Client: The target is a YjbQ family protein from a Bacillota bacterium: MASPRATARPGWTALRVRSRARVDLVDITETVEATLPAQAEGALALFTPHTTAALLVNEGEPGLLQDLVAWLERVAPREGAYAHNRVDRNADAHLRAVLLGPSLLVPVAGGRLHLGTWQRLFLAELDGPRSREVLVRLL

The starting design is this 66-residue minibinder: GPKVVRVRVKKRGKLYFPFIEYDDGTTVQLPPVKEESELENIKDFLEEDLGPENVELDITIKEDNR

Modelled complex:
Amino acid sequence: MASPRATARPGWTALRVRSRARVDLVDITETVEATLPAQAEGALALFTPHTTAALLVNEGEPGLLQDLVAWLERVAPREGAYAHNRVDRNADAHLRAVLLGPSLLVPVAGGRLHLGTWQRLFLAELDGPRSREVLVRLL
Amino acid sequence: GPKVVRVRVKKRGKLYFPFIEYDDGTTVQLPPVKEESELENIKDFLEEDLGPENVELDITIKEDNR
């Protein structure tokens, strides 16, 4: 287990999220909802401070998740003539992270995330396996 | 260095969600566990990570039935 203090910020809760593969869509909905006070209202800001990870909201159906990974491969293939790969061999991960984005804003009501019936929150690991941070704060 | 001031655990359904609170006002949530007995290792983990002089723990578990 990696140190809990790696990217801590006063006023934010830092969630530790473990990925299990190079590309891994980790459902974090329950861990995020656990951070909310009872009866919380407002908006929850989420931010992952990693250049090779991202956050997204969509359906958790396994086929759709497989399609998402395949889509990322088509748009920013693992194998490519990337300038960054002269430094680190992970340019695909950086580009995919930029495309997906590092932050979310999710409505909160009654101490719960106000998500649509099919929506789940994911940390997208793009260069794992690793322990990643997701910072959350109720606004 | 930073000092742990409290470990809170929220029990939601079948899972335990540990929250580590530090004296500088930061909070870290550790990955959830399925068994209350798995919480026994939190102090050992923190002492290994931060040194025993920086860990003064009072672990509380609260049901969260939302």

Where does it sit?

Consultant: Every structure and verdict here is a computed view of the interface, with no laboratory measurement behind it. The binder's third strand, through Thr27 and Gln29, pairs with the target's backbone at Ala14 and Arg16. Binder Phe17 and Phe19 lie against the target helix spanning Glu30 to Thr35. Around the edges, the binder meets the target's N-terminal tail and loops near Leu36 and Gly111. All replacements are in the binder, and each mutant is compared with the baseline, the best design so far.

Client: What happens with Lys10Phe and Val28Met?

Consultant: The pair is predicted to bind much worse, with no reliable placement on the target. Lys10 donates hydrogen bonds to the backbone of target Ala34 and Leu36, which a phenylalanine side chain cannot do. Methionine also lengthens the side chain beside target Pro4. Either could be responsible.

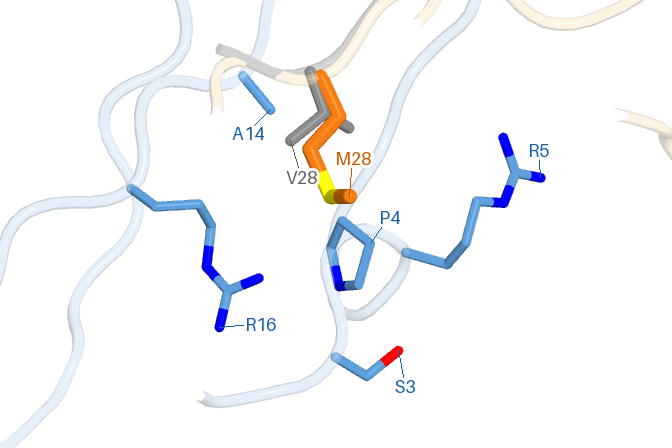
Val28Met is overlaid on the earlier pose near target Pro4, Arg5 and Arg16, with the old side chain gray, the new one orange and target residues blue. Throughout, dashed lines are the polar contacts of just the one model drawn; the discussion ignores those that don't recur across predictions.

Client: And Phe19Asp with Val28Ile?

Consultant: The calculation strongly disfavors them and finds no dependable pose. Phe19 covers target Thr13, Ala34 and Thr35, so aspartate would put a charge on an uncharged patch. That seems a likelier cause than the conservative isoleucine, though neither is tested alone.

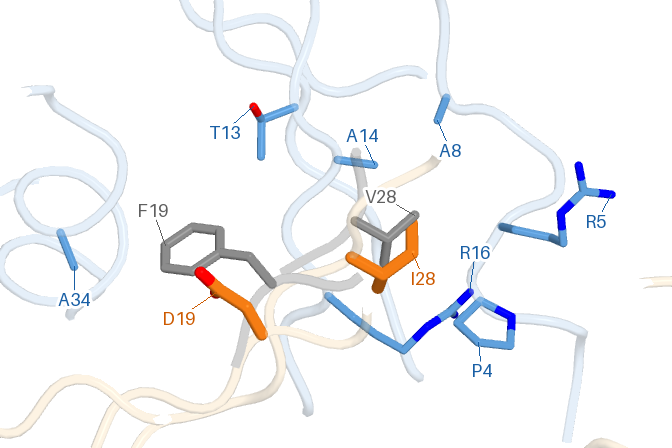
Val28Ile and Phe19Asp are shown with target Pro4, Thr13, Ala14 and Ala34.

Client: How about Phe17Asn, Leu30Phe, Leu46Glu and Arg66Gln?

Consultant: This mutant is far inferior by the score, and its position is uncertain. It gives up the ring lying on target Glu30, Thr31 and Ala34, and the arginine that hydrogen-bonds to the backbone of target Leu36, Pro37 and Gly111. Both leucines only graze the target, so replacing them might matter more to the binder's fold.

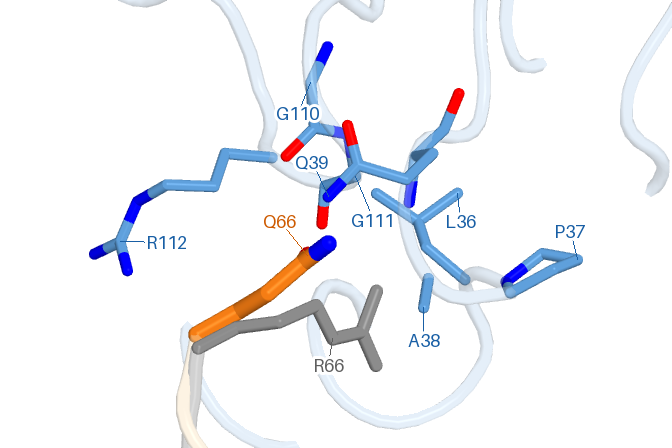
Arg66Gln is overlaid on the earlier pose beside target Leu36, Pro37 and Gly111.

Client: What of Phe19Met, Val28Asp, Gln29Gly and Phe45Ala?

Consultant: They are predicted to impair binding severely, leaving no trustworthy complex. Aspartate and glycine are poor strand formers and could loosen the pairing with target Ala14 and Arg16. The rings against the target's helix and tail also disappear.

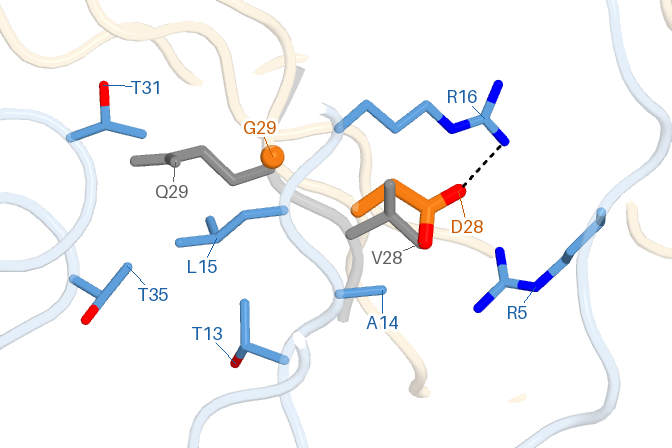
Gln29Gly and Val28Asp appear with target Ala14, Leu15, Arg16 and Thr31.

Client: Suppose we take Arg12Met, Phe19Tyr, Gln29Glu and Phe45Ile.

Consultant: That set is predicted to be highly deleterious, and the binder finds no convincing position. Methionine cannot keep Arg12's salt bridge to target Glu33. Glutamate brings a charge beside target Leu15, and tyrosine adds a hydroxyl to the ring covering target Ala34. The blame cannot be divided.

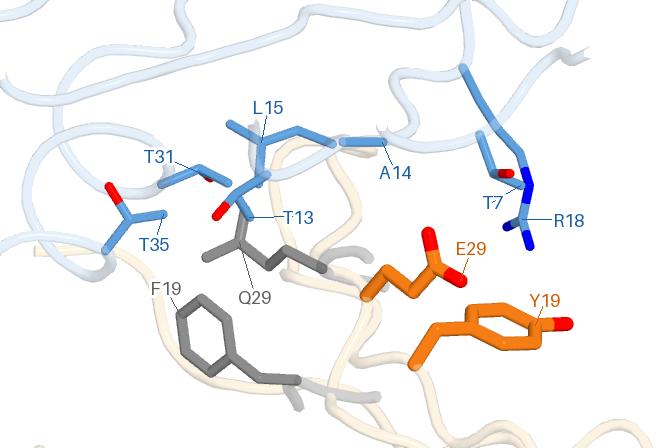
Gln29Glu and Phe19Tyr are drawn with target Thr13, Leu15, Thr31 and Thr35.

Client: And Phe17Val, Phe19Met, Leu30Ile and Phe45Trp?

Consultant: The mutant is predicted to bind far worse, again without a settled pose. Both rings on the target helix are replaced, while position 45 grows beside target Met1 and Pro4. All the new residues are hydrophobic, which suggests that shape matters as well as greasiness.

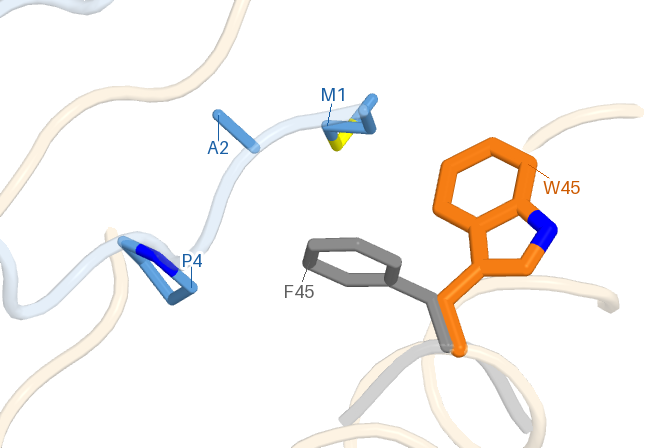
Phe45Trp is overlaid on the earlier pose near target Met1, Ala2 and Pro4.

Client: What does Gln29Val do?

Consultant: It is predicted to improve binding and becomes the baseline. Valine keeps the backbone hydrogen bonds to target Ala14 and Arg16 and the contact with target Leu15, although glutamine's contact and hydrogen bond with target Thr31 are lost. A branched, nonpolar side chain probably steadies the paired strand and suits the neighboring leucine, outweighing that loss.

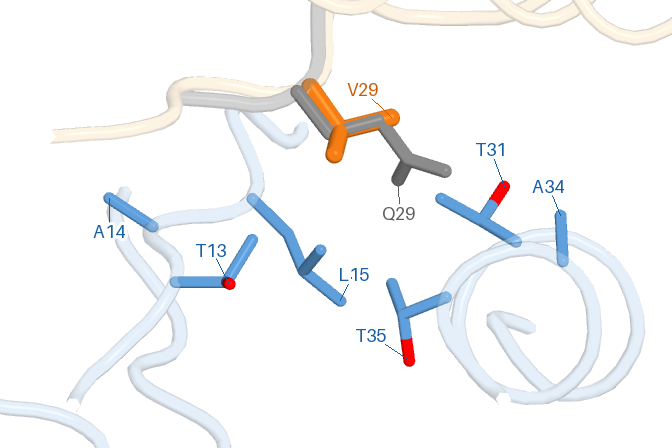
Gln29Val is shown among target Ala14, Leu15, Thr31 and Thr35.

Client: How do Pro2Gln, Tyr22Trp, Val28Ala and Arg66Tyr fare?

Consultant: They are disfavored by the calculation. Tyr66 rests against target Arg112 but loses arginine's hydrogen bonds to the target backbone. Ala28 touches target Ala14 instead of Arg16, and positions 2 and 22 lose their faint contacts with the target's tail. Elsewhere, binder Val29 reaches target Thr31, while binder Arg12 fits less closely against target Glu33.

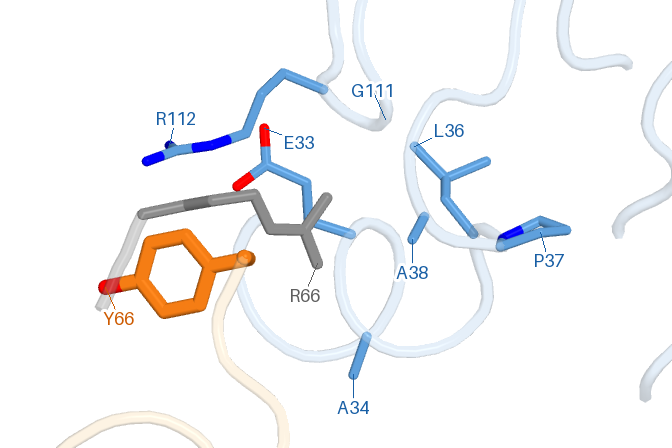
Arg66Tyr is drawn with target Leu36, Pro37, Gly111 and Arg112.

Client: What about Ile20Gln and Pro31Phe?

Consultant: The pair is far inferior by the score. Phe31 extends proline's contact with target Arg16 to Val17 and Arg18, and position 20 stays off the target, so the contacts do not explain it. Losing isoleucine may weaken the binder's own core.

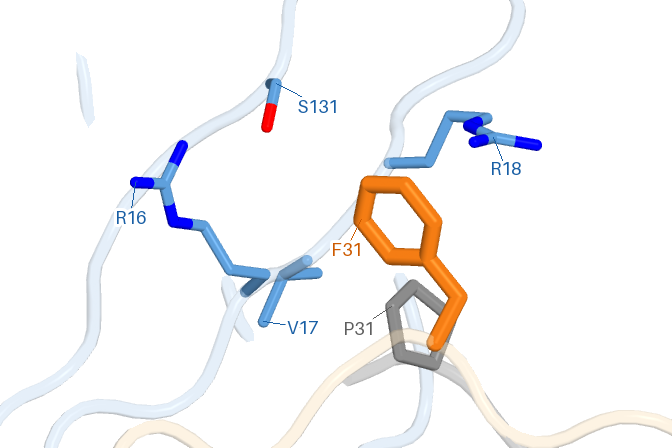
Pro31Phe appears beside target Arg16, Val17 and Arg18.

Client: And Leu15Lys with Phe45Val?

Consultant: Together they are predicted to be neutral, so the baseline stays. Lys15 makes a salt bridge to target Glu30, where leucine had no lasting contact. Val45 still touches target Met1 but loses Ala2. The effects may cancel, or both may be small.

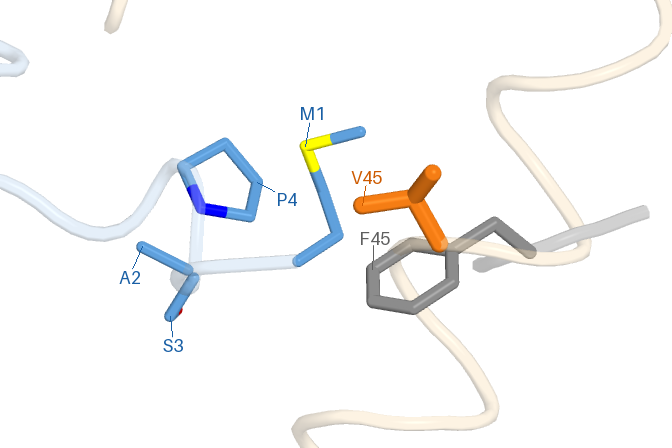
Phe45Val is shown with the target's tail, Met1 to Pro4.

Client: What comes of Val28Ala, Pro31Asp, Phe45Val and Arg66Gln?

Consultant: They are predicted to impair binding greatly. Asp31 gains a hydrogen bond to the backbone of target Arg18, but positions 28 and 31 both let go of target Arg16, and Val45 leaves the tail. Gln66 keeps touching target Ala38 without arginine's hydrogen bonds, and binder Thr27 loses target Thr13. The new bond apparently cannot repay those losses.

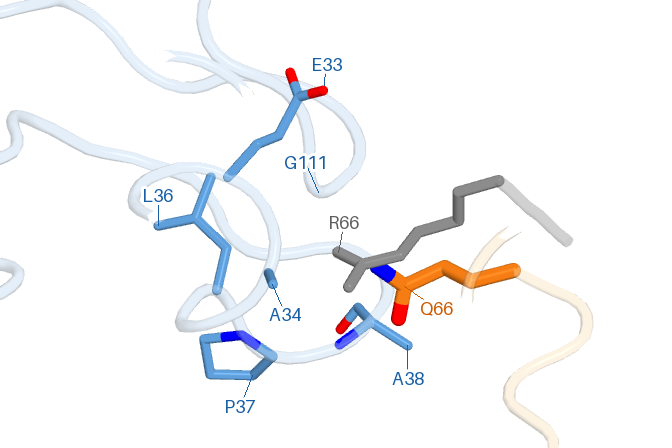
Arg66Gln is drawn near target Leu36, Pro37, Ala38 and Gly111.

Client: How about Leu15Lys, Thr26Asn, Pro31Met and Leu46Val?

Consultant: This mutant is favored by the calculation, and all four replacements enter the baseline. Met31 trades target Arg16 for Val17, Ile28 and Thr31, a largely nonpolar patch that plausibly suits its flexible side chain. Lys15 bridges to target Glu30, Asn26 settles against target Ala8, and Val46 stays clear of the target. Binder Val29 gains target Thr31, while binder Phe45 moves from target Met1 to Arg16. Methionine is an attractive explanation, but its share is not isolated.

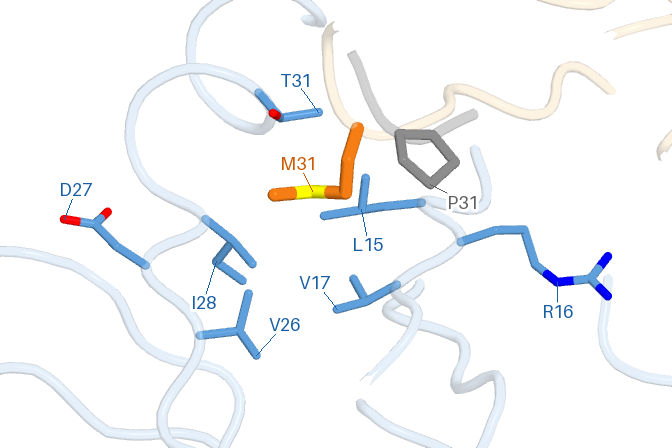
Pro31Met is shown with target Arg16, Val17, Ile28 and Thr31.

Client: And Tyr22Ser, Phe45Asp, Glu48Tyr and Asp49Val?

Consultant: That combination is predicted to bind worse. Asp45 forms a salt bridge with target Arg18, and Tyr48 lies against target Arg16 and Ser131. However, Val49 cannot keep aspartate's salt bridge to target Arg16, and positions 22 and 49 both lose target Arg5. The original arrangement seems to serve these arginines better.

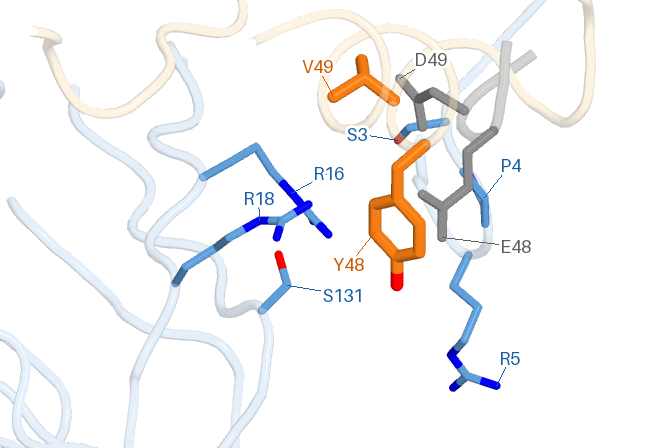
Asp49Val and Glu48Tyr appear with target Arg5, Arg16, Arg18 and Ser131.

Client: What do Phe45Val and Lys62Glu give?

Consultant: They are predicted to be beneficial, and both are carried forward. Val45 only brushes target Arg16 and Arg18, whereas phenylalanine lay against Arg16, and position 62 is away from the interface. The contacts offer no clear reason. A more negative binder might suit this arginine-rich site, but that is conjecture.

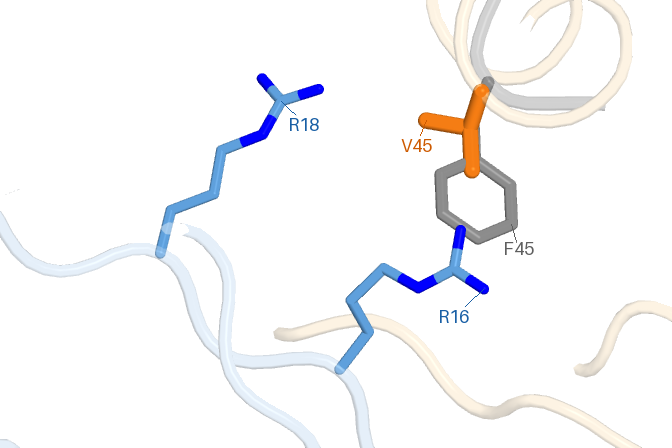
Phe45Val is drawn beside target Arg16 and Arg18.

Client: What about Arg12Tyr, Val29Asn, Val45Tyr and Arg66Lys?

Consultant: The calculation strongly disfavors them and cannot place the binder reliably. Tyrosine at 12 forfeits the salt bridge to target Glu33, and asparagine puts a polar, weak strand former against target Leu15. Lysine keeps the charge at 66 but may not reproduce arginine's hydrogen bonds to target Leu36 and Gly111.

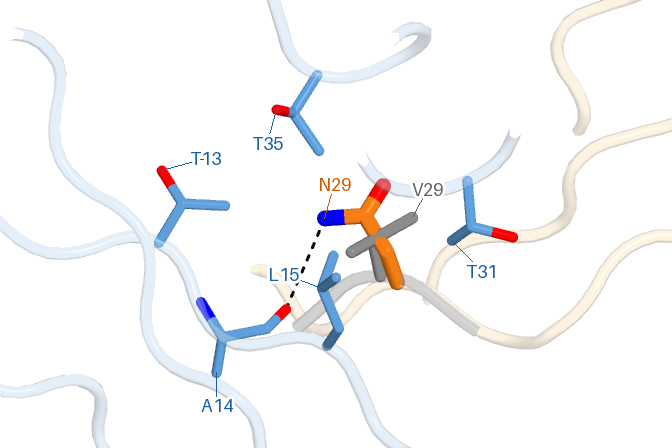
Val29Asn is shown with target Ala14, Leu15 and Thr31.

Client: And Glu35Asp with Gly51Ile?

Consultant: The pair is inferior by the score. Neither loop position holds the target before or after, yet binder Tyr22 loses target Arg5, and binder Val29 loses target Leu15 and Thr31. The effect looks indirect, perhaps because isoleucine cannot adopt a turn that glycine allows.

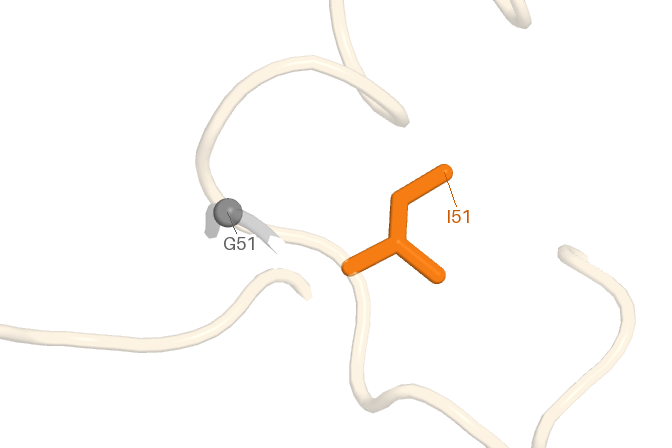
Gly51Ile is shown with the old binder overlaid on the new pose and no target residue near enough to draw.

Client: How do Arg12Leu, Lys15Val, Tyr22Phe and Glu48Lys do?

Consultant: They are predicted to be very deleterious. Leu12 still touches target Ala34, but the salt bridges to target Glu33 and Glu30 both vanish, and Phe22 loses target Arg5. Lys48 makes no lasting contact. Binder Val29 also slips off target Leu15 and Thr31, and binder Met31 off target Ile28, suggesting that the outer contacts help seat the center.

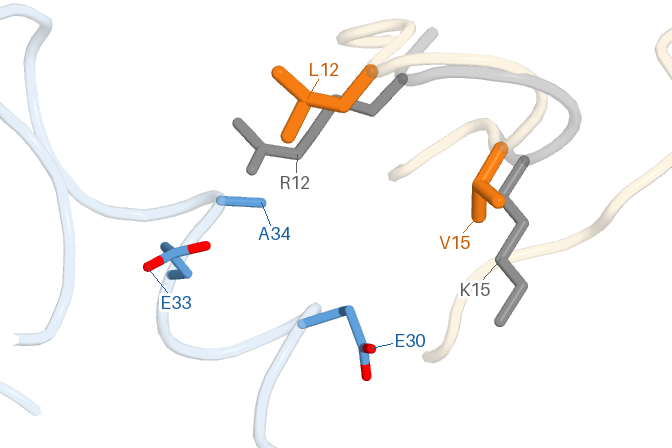
Arg12Leu and Lys15Val are drawn with target Glu30, Glu33 and Ala34.

Client: Which design comes out best overall?

Consultant: The one carrying Leu15Lys, Thr26Asn, Gln29Val, Pro31Met, Phe45Val, Leu46Val and Lys62Glu. It is predicted to bind far better than the start, with a confidently modelled interface.

Its sequence is: GPKVVRVRVKKRGKKYFPFIEYDDGNTVVLMPVKEESELENIKDVVEEDLGPENVELDITIEEDNR

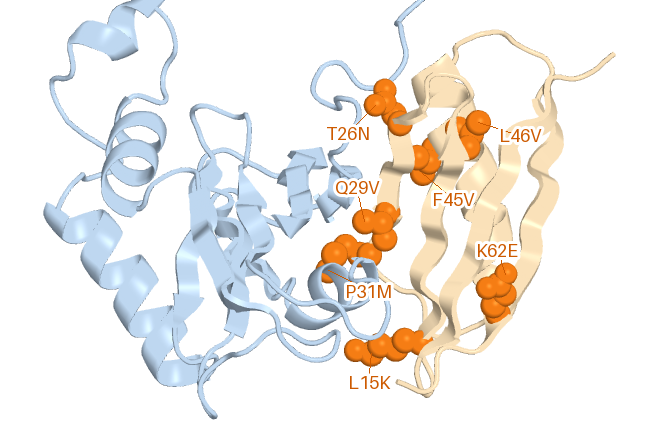
The whole final complex shows the target in pale blue, the binder in pale orange and the side chains that differ from the start as orange spheres.

Client: So what does this target want from a binder?

Consultant: The predictions favor a strand that pairs with target Ala14 and Arg16 through binder positions 27 and 29. Valine at 29, against target Leu15, is the one gain shown in isolation. Nonpolar side chains surround it: Phe17 and Phe19 on the target helix, Val28 by target Arg16, and Met31 on target Val17, Ile28 and Thr31.

At the rim, they favor complementary charges, with binder Arg12 and Lys15 facing target Glu33 and Glu30, and binder Asp24 and Asp49 facing target Arg5 and Arg16. Binder Lys10 and Arg66 donate hydrogen bonds to the target backbone, and Tyr22 rests on target Arg5. Position 45 needs no large ring. Support for these preferences is less direct, coming from combined replacements or modelled contacts alone.

The predictions argue against poor strand formers at 28 and 29, replacing the rings at 17 and 19, and stripping the rim of its salt bridges and hydrogen bonds. They also suggest caution at binder Ile20 and Gly51, which may shape the interface without touching the target.